The target is the sulfur carrier protein ThiS from Actinomycetes, and the binder is a nanobody of 114 residues; both are numbered sequentially along the chains shown.

Target sequence: MKPSPDTVRTGPAVSVNGETRSLARDTTLAELVATLSASPSGVAAAVNESVVPRGEWHRTTLTDGDRVEVLTAVQGG

Starting nanobody: QVQLVETGGGLVQPGGSLRLSCTASGFILSHSILTWYRQAPGKQRELVAVIDTGDGSANYTDSVRGRFTISRDNTKNMVYLQMNSLKPEDTAVYYCNVWGPNSWGQGTQVTVSS

A model of the two together, with the target as the first chain:
């Protein structure tokens, strides 16, 4: 089935801090974090209960069903 | 073979403090990412704090920020979690974990009883 709005599936669905998010194919953890935090300083990210070092984010591709947790340096709300 | 051993848990009253230790053997922590997770009964394991043992930078989940401090002692191959101003909702088994080997220990029970 070729691209149409209803059937385009380009990547995984993951959980981000408890909320489901559909991602483009080959989305990296670096790209996901960039959508969640304006400042990369003081951010930590874990995939499936394994924290990923910042230097590894760019080569960490997210898989359907992954559980992602992001800790930001954002001061409380 | 990598082993992580958590110690320092116990029973404490609200407002109290505990210091957890994570000791690694079979692996040198000095250029690692070490994480404290906790799991309360009936809940998923929750990320609490992270330290990069190479540069000492640390991150915390919002519910513990300002109360918990993660630190390292690379000469002893250890990482600590200082927990102050403890609340009943902090009751859980606390686990340390390292990136790479992705090993988990038995955990250490922290109980904050009101």
């Amino acid at each position: 089935m070729k691209p149409s709005p209803d059937t385009v599936r380009t990547g995984p669905a993951v959980s981000v801090n408890g909320e489901t998010r559909s991602l483009a194919r080959d989305t990296t953890l670096a790209e996901l974090v960039a959508t969640l935090s304006a400042s990369p300083s003081g951010v930590a990210a874990a995939v499936n209960e394994s924290v990923v070092p910042r230097g590894e984010w760019h080569r960490t591709t997210l898989t359907d069903g992954d559980r992602v947790e992001v800790l930001t340096a954002v001061q409380g709300g | 073979q990598v082993q992580l051993v958590e110690t320092g848990g116990g029973l404490v009253q609200p407002g109290g403090s505990l210091r957890l230790s994570c000791t690694a053997s079979g692996f040198i922590l000095s250029h690692s990412i070490l994480t404290w997770y906790r799991q309360a009964p009936g809940k998923q394991r929750e990320l609490v704090a992270v330290i990069d043992t190479g540069d000492g930078s640390a991150n915390y989940t919002d519910s513990v920020r300002g109360r918990f401090t993660i630190s390292r002692d690379n000469t002893k191959n250890m990482v600590y979690l200082q927990m102050n101003s403890l609340k009943p909702e902090d009751t859980a088994v606390y686990y340390c974990n390292v990136w790479g080997p992705n090993s988990w220990g038995q955990g250490t029970q922290v109980t904050v009883s009101s």

Structures and binding effects alike are computed here, not measured.

Step 1 applies two mutations to the starting design, which serves as the first template: N59V in CDR2 and W99N in CDR3. With N59V and W99N applied, binding to the target is presumably enhanced. The template has no reliable predicted placement on the target, so its old contacts cannot be described. In the new model, V59 rests against G42, L71 and T72 of the target, while N99 makes no lasting contact. A small greasy side chain plausibly suits this patch better than a polar asparagine, but the two mutations are not separated. Both are carried forward.

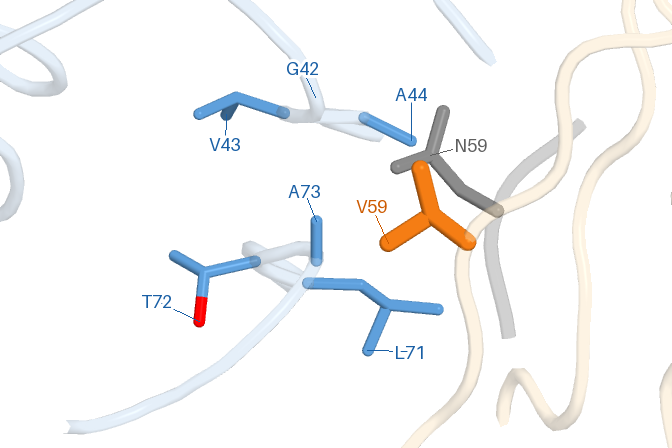
N59V, with the old side chain in gray, the new one in orange and target residues including G42, L71 and T72 in blue. Each close-up shows one of several predicted models, with close polar atoms joined by dashes; some don't hold up in repeat predictions, and the text doesn't count them.

Step 2 applies I33V in CDR1, V50A in CDR2, and G100V and P101I in CDR3. I33V, V50A, G100V and P101I together leave the binder's predicted hold on the target, versus the template, much looser. In the template, I33 sits against target V51, V50 against A44 and P101 against S50, with G100 only grazing E49 and S50. With the four mutations in place, the model no longer settles on a dependable interface. Trimming I33 and V50 may remove greasy surface that the contact needs, though the CDR3 changes could matter as much. The template stays as it is.

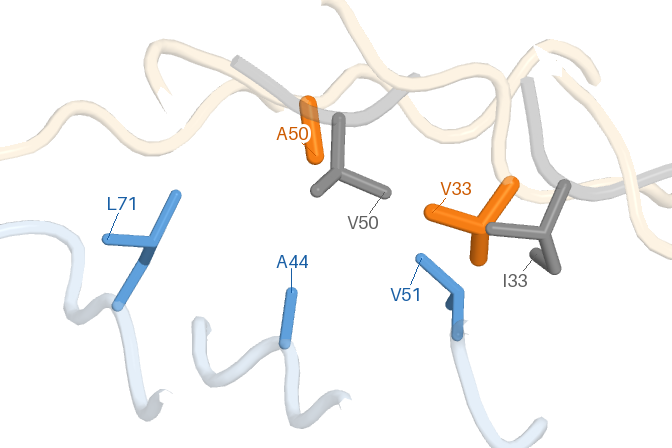
V50A and I33V, shown with target residues A44, V51 and L71.

Step 3 applies I33L alone, in CDR1. Here is what I33L does to this binder: it raises the predicted affinity. I33 lies against target V51; L33 keeps that contact and adds P53, the proline two residues further along the same loop. Leucine and isoleucine are equally greasy and equal in size, so the gain probably comes from the different shape of the side chain. Because this mutation is tested by itself, the effect belongs to position 33. L33 joins the template.

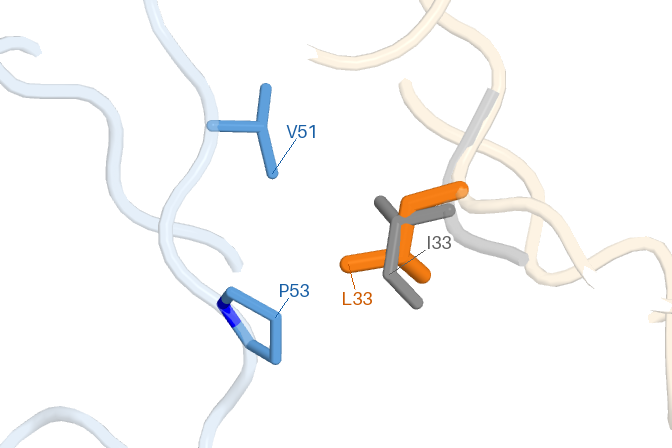
I33L, shown with target residues V51 and P53.

Step 4 applies L34G and T35N, neighbours in CDR1. After L34G and T35N, the predicted affinity for the target is higher. Neither L34 nor G34 has a stable contact with the target. Position 35 touches V51 both as threonine and as asparagine, and L47, a framework residue of the binder, now reaches V51 as well. The larger asparagine may shift its surroundings slightly in favour of L47, but these contacts do not settle which mutation matters. Both are carried forward.

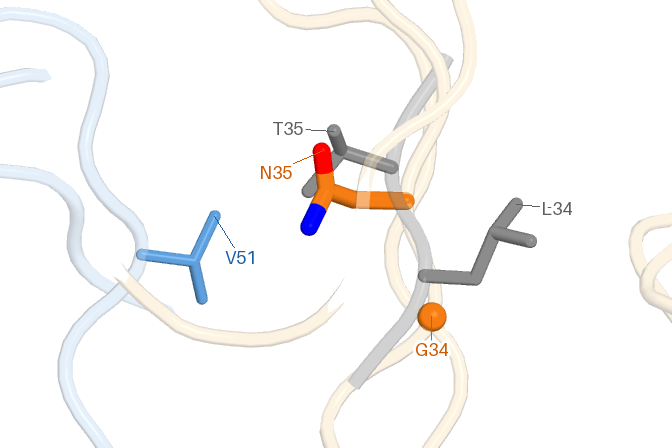
T35N and L34G, shown with target residue V51.

Step 5 applies L33F in CDR1, V50I and V59D in CDR2, and P101V in CDR3. Versus the template, the version with L33F, V50I, V59D and P101V is predicted to bind far worse. Before the change, L33 covers V51 and P53, V50 covers A44 and V51, and V59 lies across G42, A44, L71, T72 and A73; P101 has no stable contact. Afterwards no trustworthy placement remains. Aspartate puts a negative charge where valine met a largely greasy patch, a likely problem, although the larger side chains at 33 and 50 may contribute. None of the four is kept.

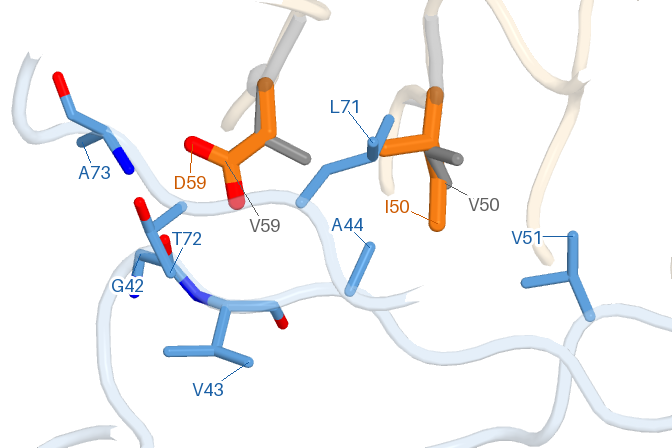
V59D and V50I, with the variant laid onto the earlier design's pose, near target residues such as G42, V51 and L71.

Step 6 applies N99M and P101D, both in CDR3. With N99M and P101D applied, binding to the target is presumably reduced. N99 only grazes S50, V51 and P53, whereas M99 sits firmly against P53. Position 101 has no stable contact before or after. Elsewhere, the binder's Y37 gives up its hydrogen bond to target E69 and forms one to the backbone of E49 instead. The extra greasy contact at P53 evidently does not make up for whatever is lost, and the contacts do not say which mutation is to blame. The template is unchanged.

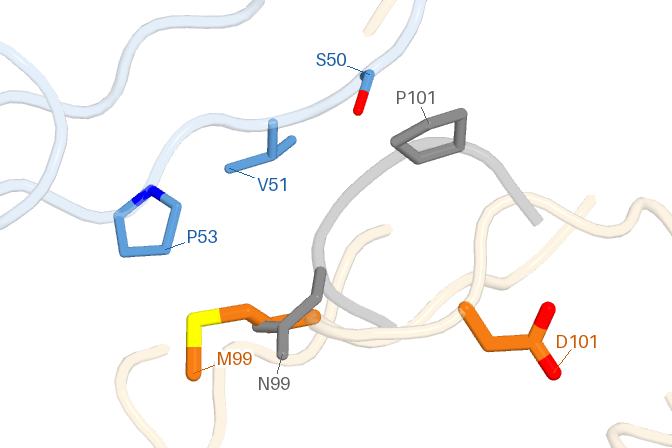
N99M and P101D, shown with target residues S50, V51 and P53.

Step 7 applies L33I in CDR1, V50P and V59M in CDR2, and P101I in CDR3. L33I, V50P, V59M and P101I leave the binder's predicted hold on the target, versus the template, much looser. I33 keeps V51 but loses P53. P50 merely grazes A44, V51 and L71, where V50 had solid contact with the first two. M59 trades L71 for V43 and otherwise keeps its patch, and I101 touches nothing steadily. Y37 again swaps its bond to E69 for one to the backbone of E49, and L47 leaves E69. New contacts, T61 with L71 and N99 with the backbone of V51, do not compensate. The weaker fit of proline at 50 is one plausible cause among several. Nothing is carried forward.

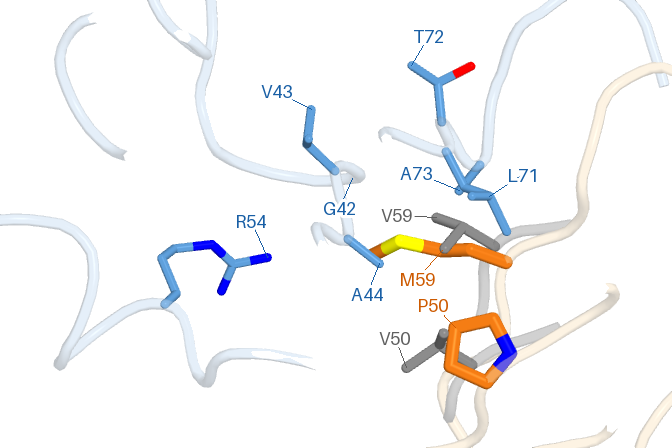
V59M and V50P, shown with target residues including V43, A44, L71 and T72.

Step 8 applies L33G in CDR1 and V59P in CDR2. Here is what L33G and V59P do to this binder: they lower the predicted affinity. G33 has no side chain to offer, and the contacts with V51 and P53 disappear. P59 still covers most of its patch, exchanging A73 for V43. The model also gains a salt bridge from D55 to target R54, a backbone-to-backbone hydrogen bond between Y60 and T72, and a hydrogen bond from R65 to T72, while Y37 loses its bond to E69. The likeliest reason for the drop is the missing greasy contact at 33, though the pair is not separated. The template stands.

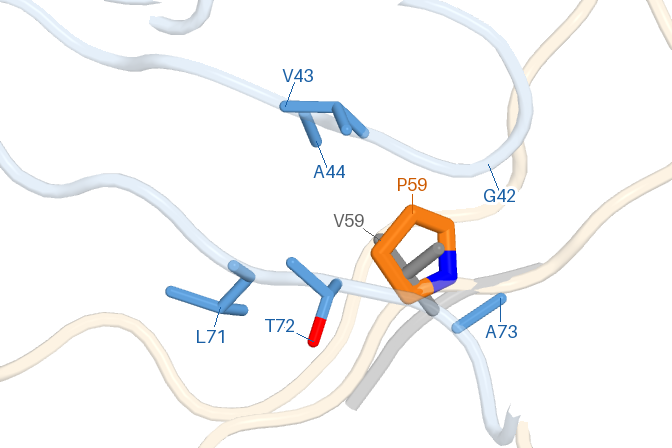
V59P, shown with target residues including G42, V43, A44 and L71.

Step 9 applies N99L and G100A, adjacent in CDR3. After N99L and G100A, the predicted affinity for the target is much lower. L99 now rests on P53, where N99 had only light contact with S50, V51 and P53; A100 loses the faint touch that G100 had on S50 and V51. The larger changes lie elsewhere. R45 drops its salt bridge with E49, V50 leaves V51, and Y37 moves its hydrogen bond from E69 to the backbone of E49. R65 gains a bond to the backbone of A73. Losing the charge pairing at E49 may explain part of the fall. Neither mutation is kept.

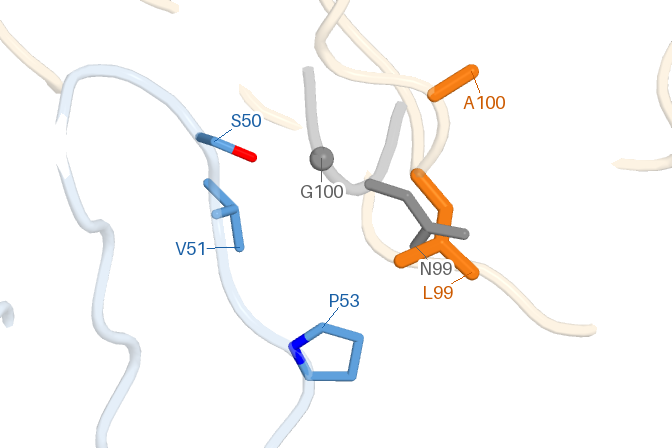
N99L and G100A, shown with target residues S50, V51 and P53.

Step 10 applies N35T in CDR1, V50A in CDR2, and G100D and P101R in CDR3. Versus the template, the version with N35T, V50A, G100D and P101R is predicted to bind far worse. R101 does find the target, bonding to the backbone of N48 and lying against E49. But T35 only grazes V51, A50 loses both A44 and V51 for a light touch on L71, and D100 touches nothing steadily. L33 also loses P53, L47 loses V51, and Y37 again moves its bond from E69 to the backbone of E49. Y60 gains contacts with T72 and V74. Alanine is probably too small to fill the place of V50, but four changes at once leave this open. The template is unchanged.

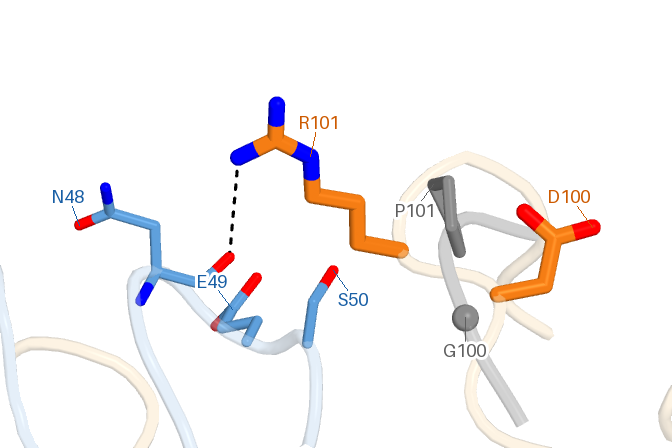
P101R and G100D, with the old binder laid onto the new pose, near target residues N48, E49 and S50.

Step 11 applies L29I alone, in CDR1. With L29I applied, binding to the target is presumably maintained. Neither side chain makes a stable contact with the target, and the only difference seen is that Y37 now also lies against E69. Swapping one greasy residue for another of the same size, away from the interface, would be expected to matter little. The mutation is not carried forward.

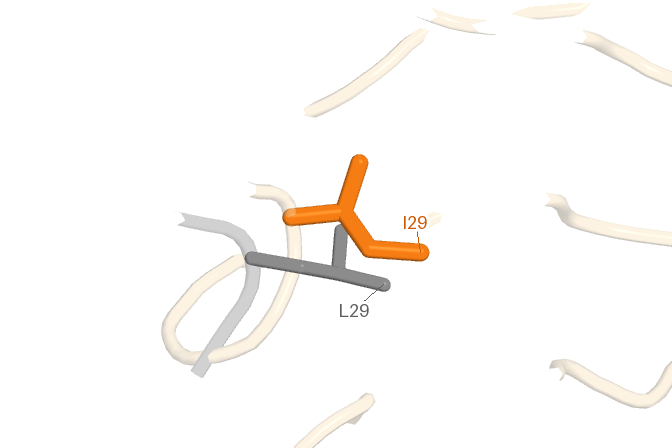
L29I, with no target residue close enough to be drawn.

Step 12 applies I28S and L29I in CDR1, A58T in CDR2 and P101V in CDR3. I28S, L29I, A58T and P101V together leave the binder's predicted hold on the target, versus the template, tighter. None of the four positions has a stable contact with the target before or after. Y37 gains contact with E69, but the same gain accompanies L29I by itself without any predicted benefit. The contacts therefore do not explain the improvement, and no single mutation can be credited. All four are carried forward.

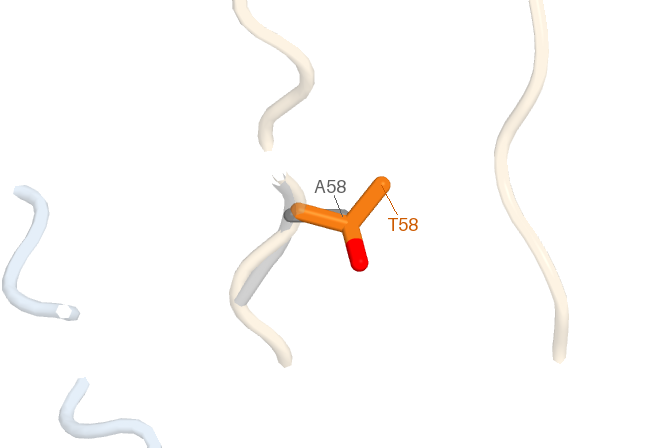
A58T, with no target residue close enough to be drawn.

Step 13 applies N99S alone, in CDR3. Here is what N99S does to this binder: it keeps the predicted affinity about unchanged. In the current template N99 rests on P53, and S99 does the same. Both side chains are small, polar and uncharged, which probably makes them interchangeable here. N99 stays in the template.

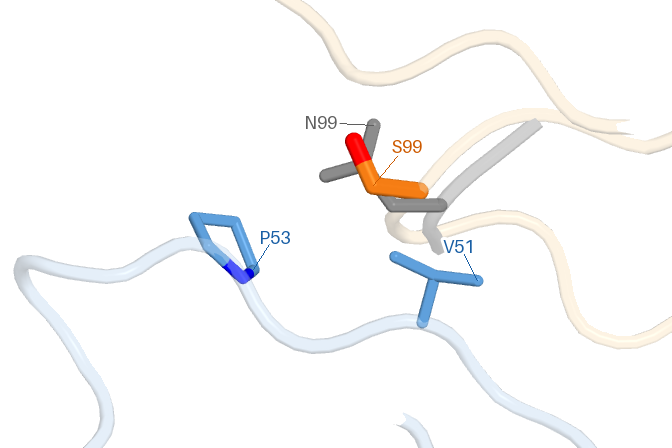
N99S, shown with target residues V51 and P53.

Step 14 applies L33R in CDR1 and V50I in CDR2. After L33R and V50I, the predicted affinity for the target is much lower. L33 had covered V51 and P53, and V50 had covered A44 and V51; with both replaced, the model finds no interface it can be sure of. Arginine brings a positive charge to a greasy contact, a plausible cause, but V50I is not tested apart from it. Neither is kept.

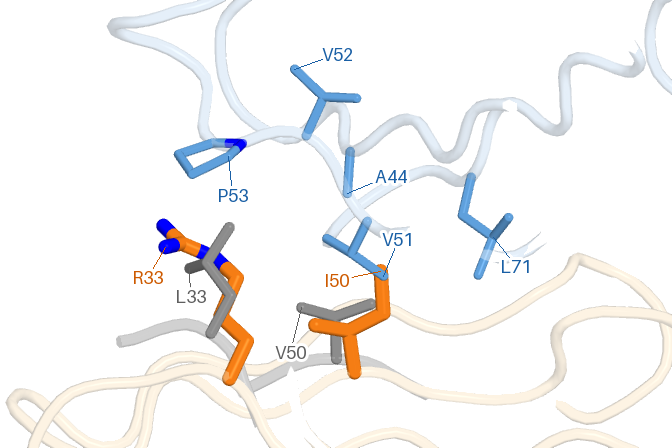
V50I and L33R, shown with target residues including A44, V51 and P53.

Step 15 applies V50Y alone, in CDR2. Versus the template, the V50Y version is predicted to bind far worse. Y50 still touches A44 and V51, and T61 gains L71. Around it, however, Y37 loses both its hydrogen bond to E69 and its packing there, and L47 also leaves E69. The bulk of tyrosine probably disturbs these neighbours. Here the loss belongs to position 50 alone, and V50 stays.

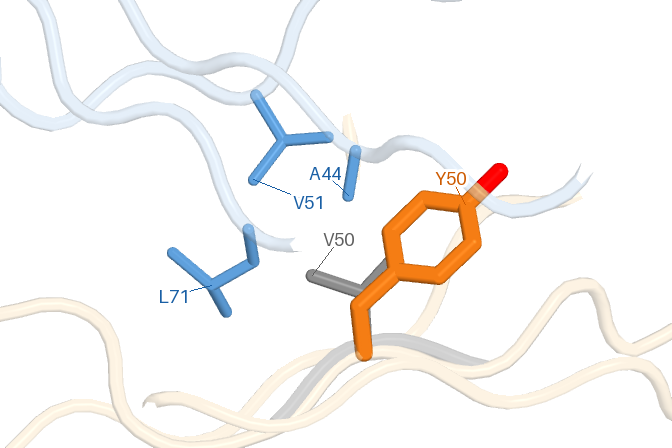
V50Y, shown with target residues A44, V51 and L71.

Step 16 applies V59I alone, in CDR2. With V59I applied, binding to the target is presumably maintained, at about the same level. I59 covers the same five residues as V59: G42, V43, A44, L71 and T72. T61 gains L71 while L47 loses E69. One extra carbon on an already greasy side chain seems to be tolerated without adding anything. V59 remains.

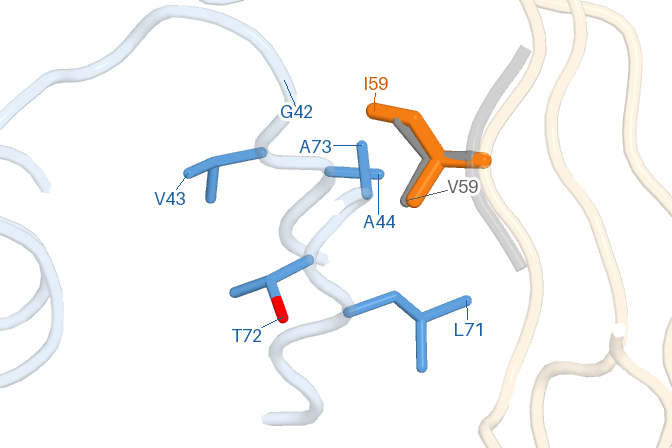
V59I, shown with target residues including G42, V43, A44, L71 and T72.

The best design overall is the template set at step 12, predicted to bind far better than the starting nanobody and with a confidently modelled interface.

Best design: QVQLVETGGGLVQPGGSLRLSCTASGFSISHSLGNWYRQAPGKQRELVAVIDTGDGSTVYTDSVRGRFTISRDNTKNMVYLQMNSLKPEDTAVYYCNVNGVNSWGQGTQVTVSS

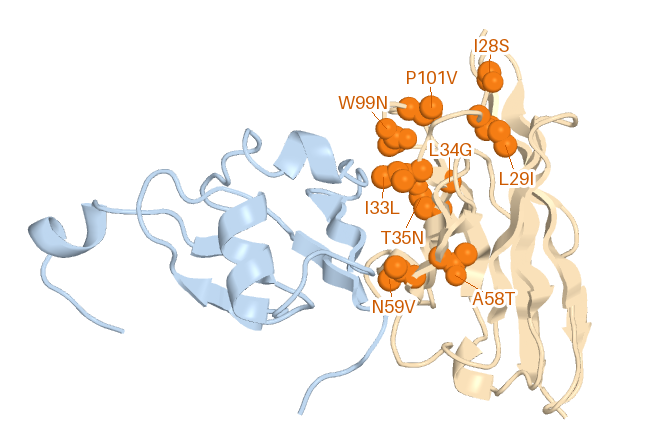
The whole final complex, with the target in pale blue, the binder in pale orange and the side chains that differ from the start as orange spheres.

What this target wants, according to the predictions, is a compact greasy core with polar contacts around it. Binder position 33 favors leucine, which covers V51 and P53; isoleucine is weaker when compared directly, and valine, phenylalanine, glycine and arginine appear only in losing combinations. Position 50 favors valine against A44 and V51. Tyrosine fails there by itself, while alanine, isoleucine and proline fail only in company, so their own share is uncertain. Position 59 favors valine or isoleucine across G42, V43, A44, L71 and T72; aspartate, methionine and proline all occur in losing sets.

At position 99, a small polar residue, asparagine or serine, is enough beside P53. Methionine and leucine also reach that proline, yet both come with losses, so more greasy contact there is no guarantee of a better binder. G100 is best left alone, since every set that replaces it does worse. Asparagine at 35 touches V51 and belongs to a winning pair. Positions 28, 29, 58 and 101 make no stable contact in the best design, and their benefit as a group remains unexplained.

The framework supplies the polar rim: R45 pairs with E49, Y37 bonds to E69, R65 bonds to the backbone of T72 and A73, and D62 bonds to Q75. L47 bridges core and rim, touching V51, E69 and L71. Wherever the Y37 bond to E69 is lost, predicted binding falls, though this may be a symptom rather than a cause. The predictions therefore favor keeping these framework residues, filling the core with medium-sized greasy side chains, and avoiding charge, excess bulk or missing side chains at its centre.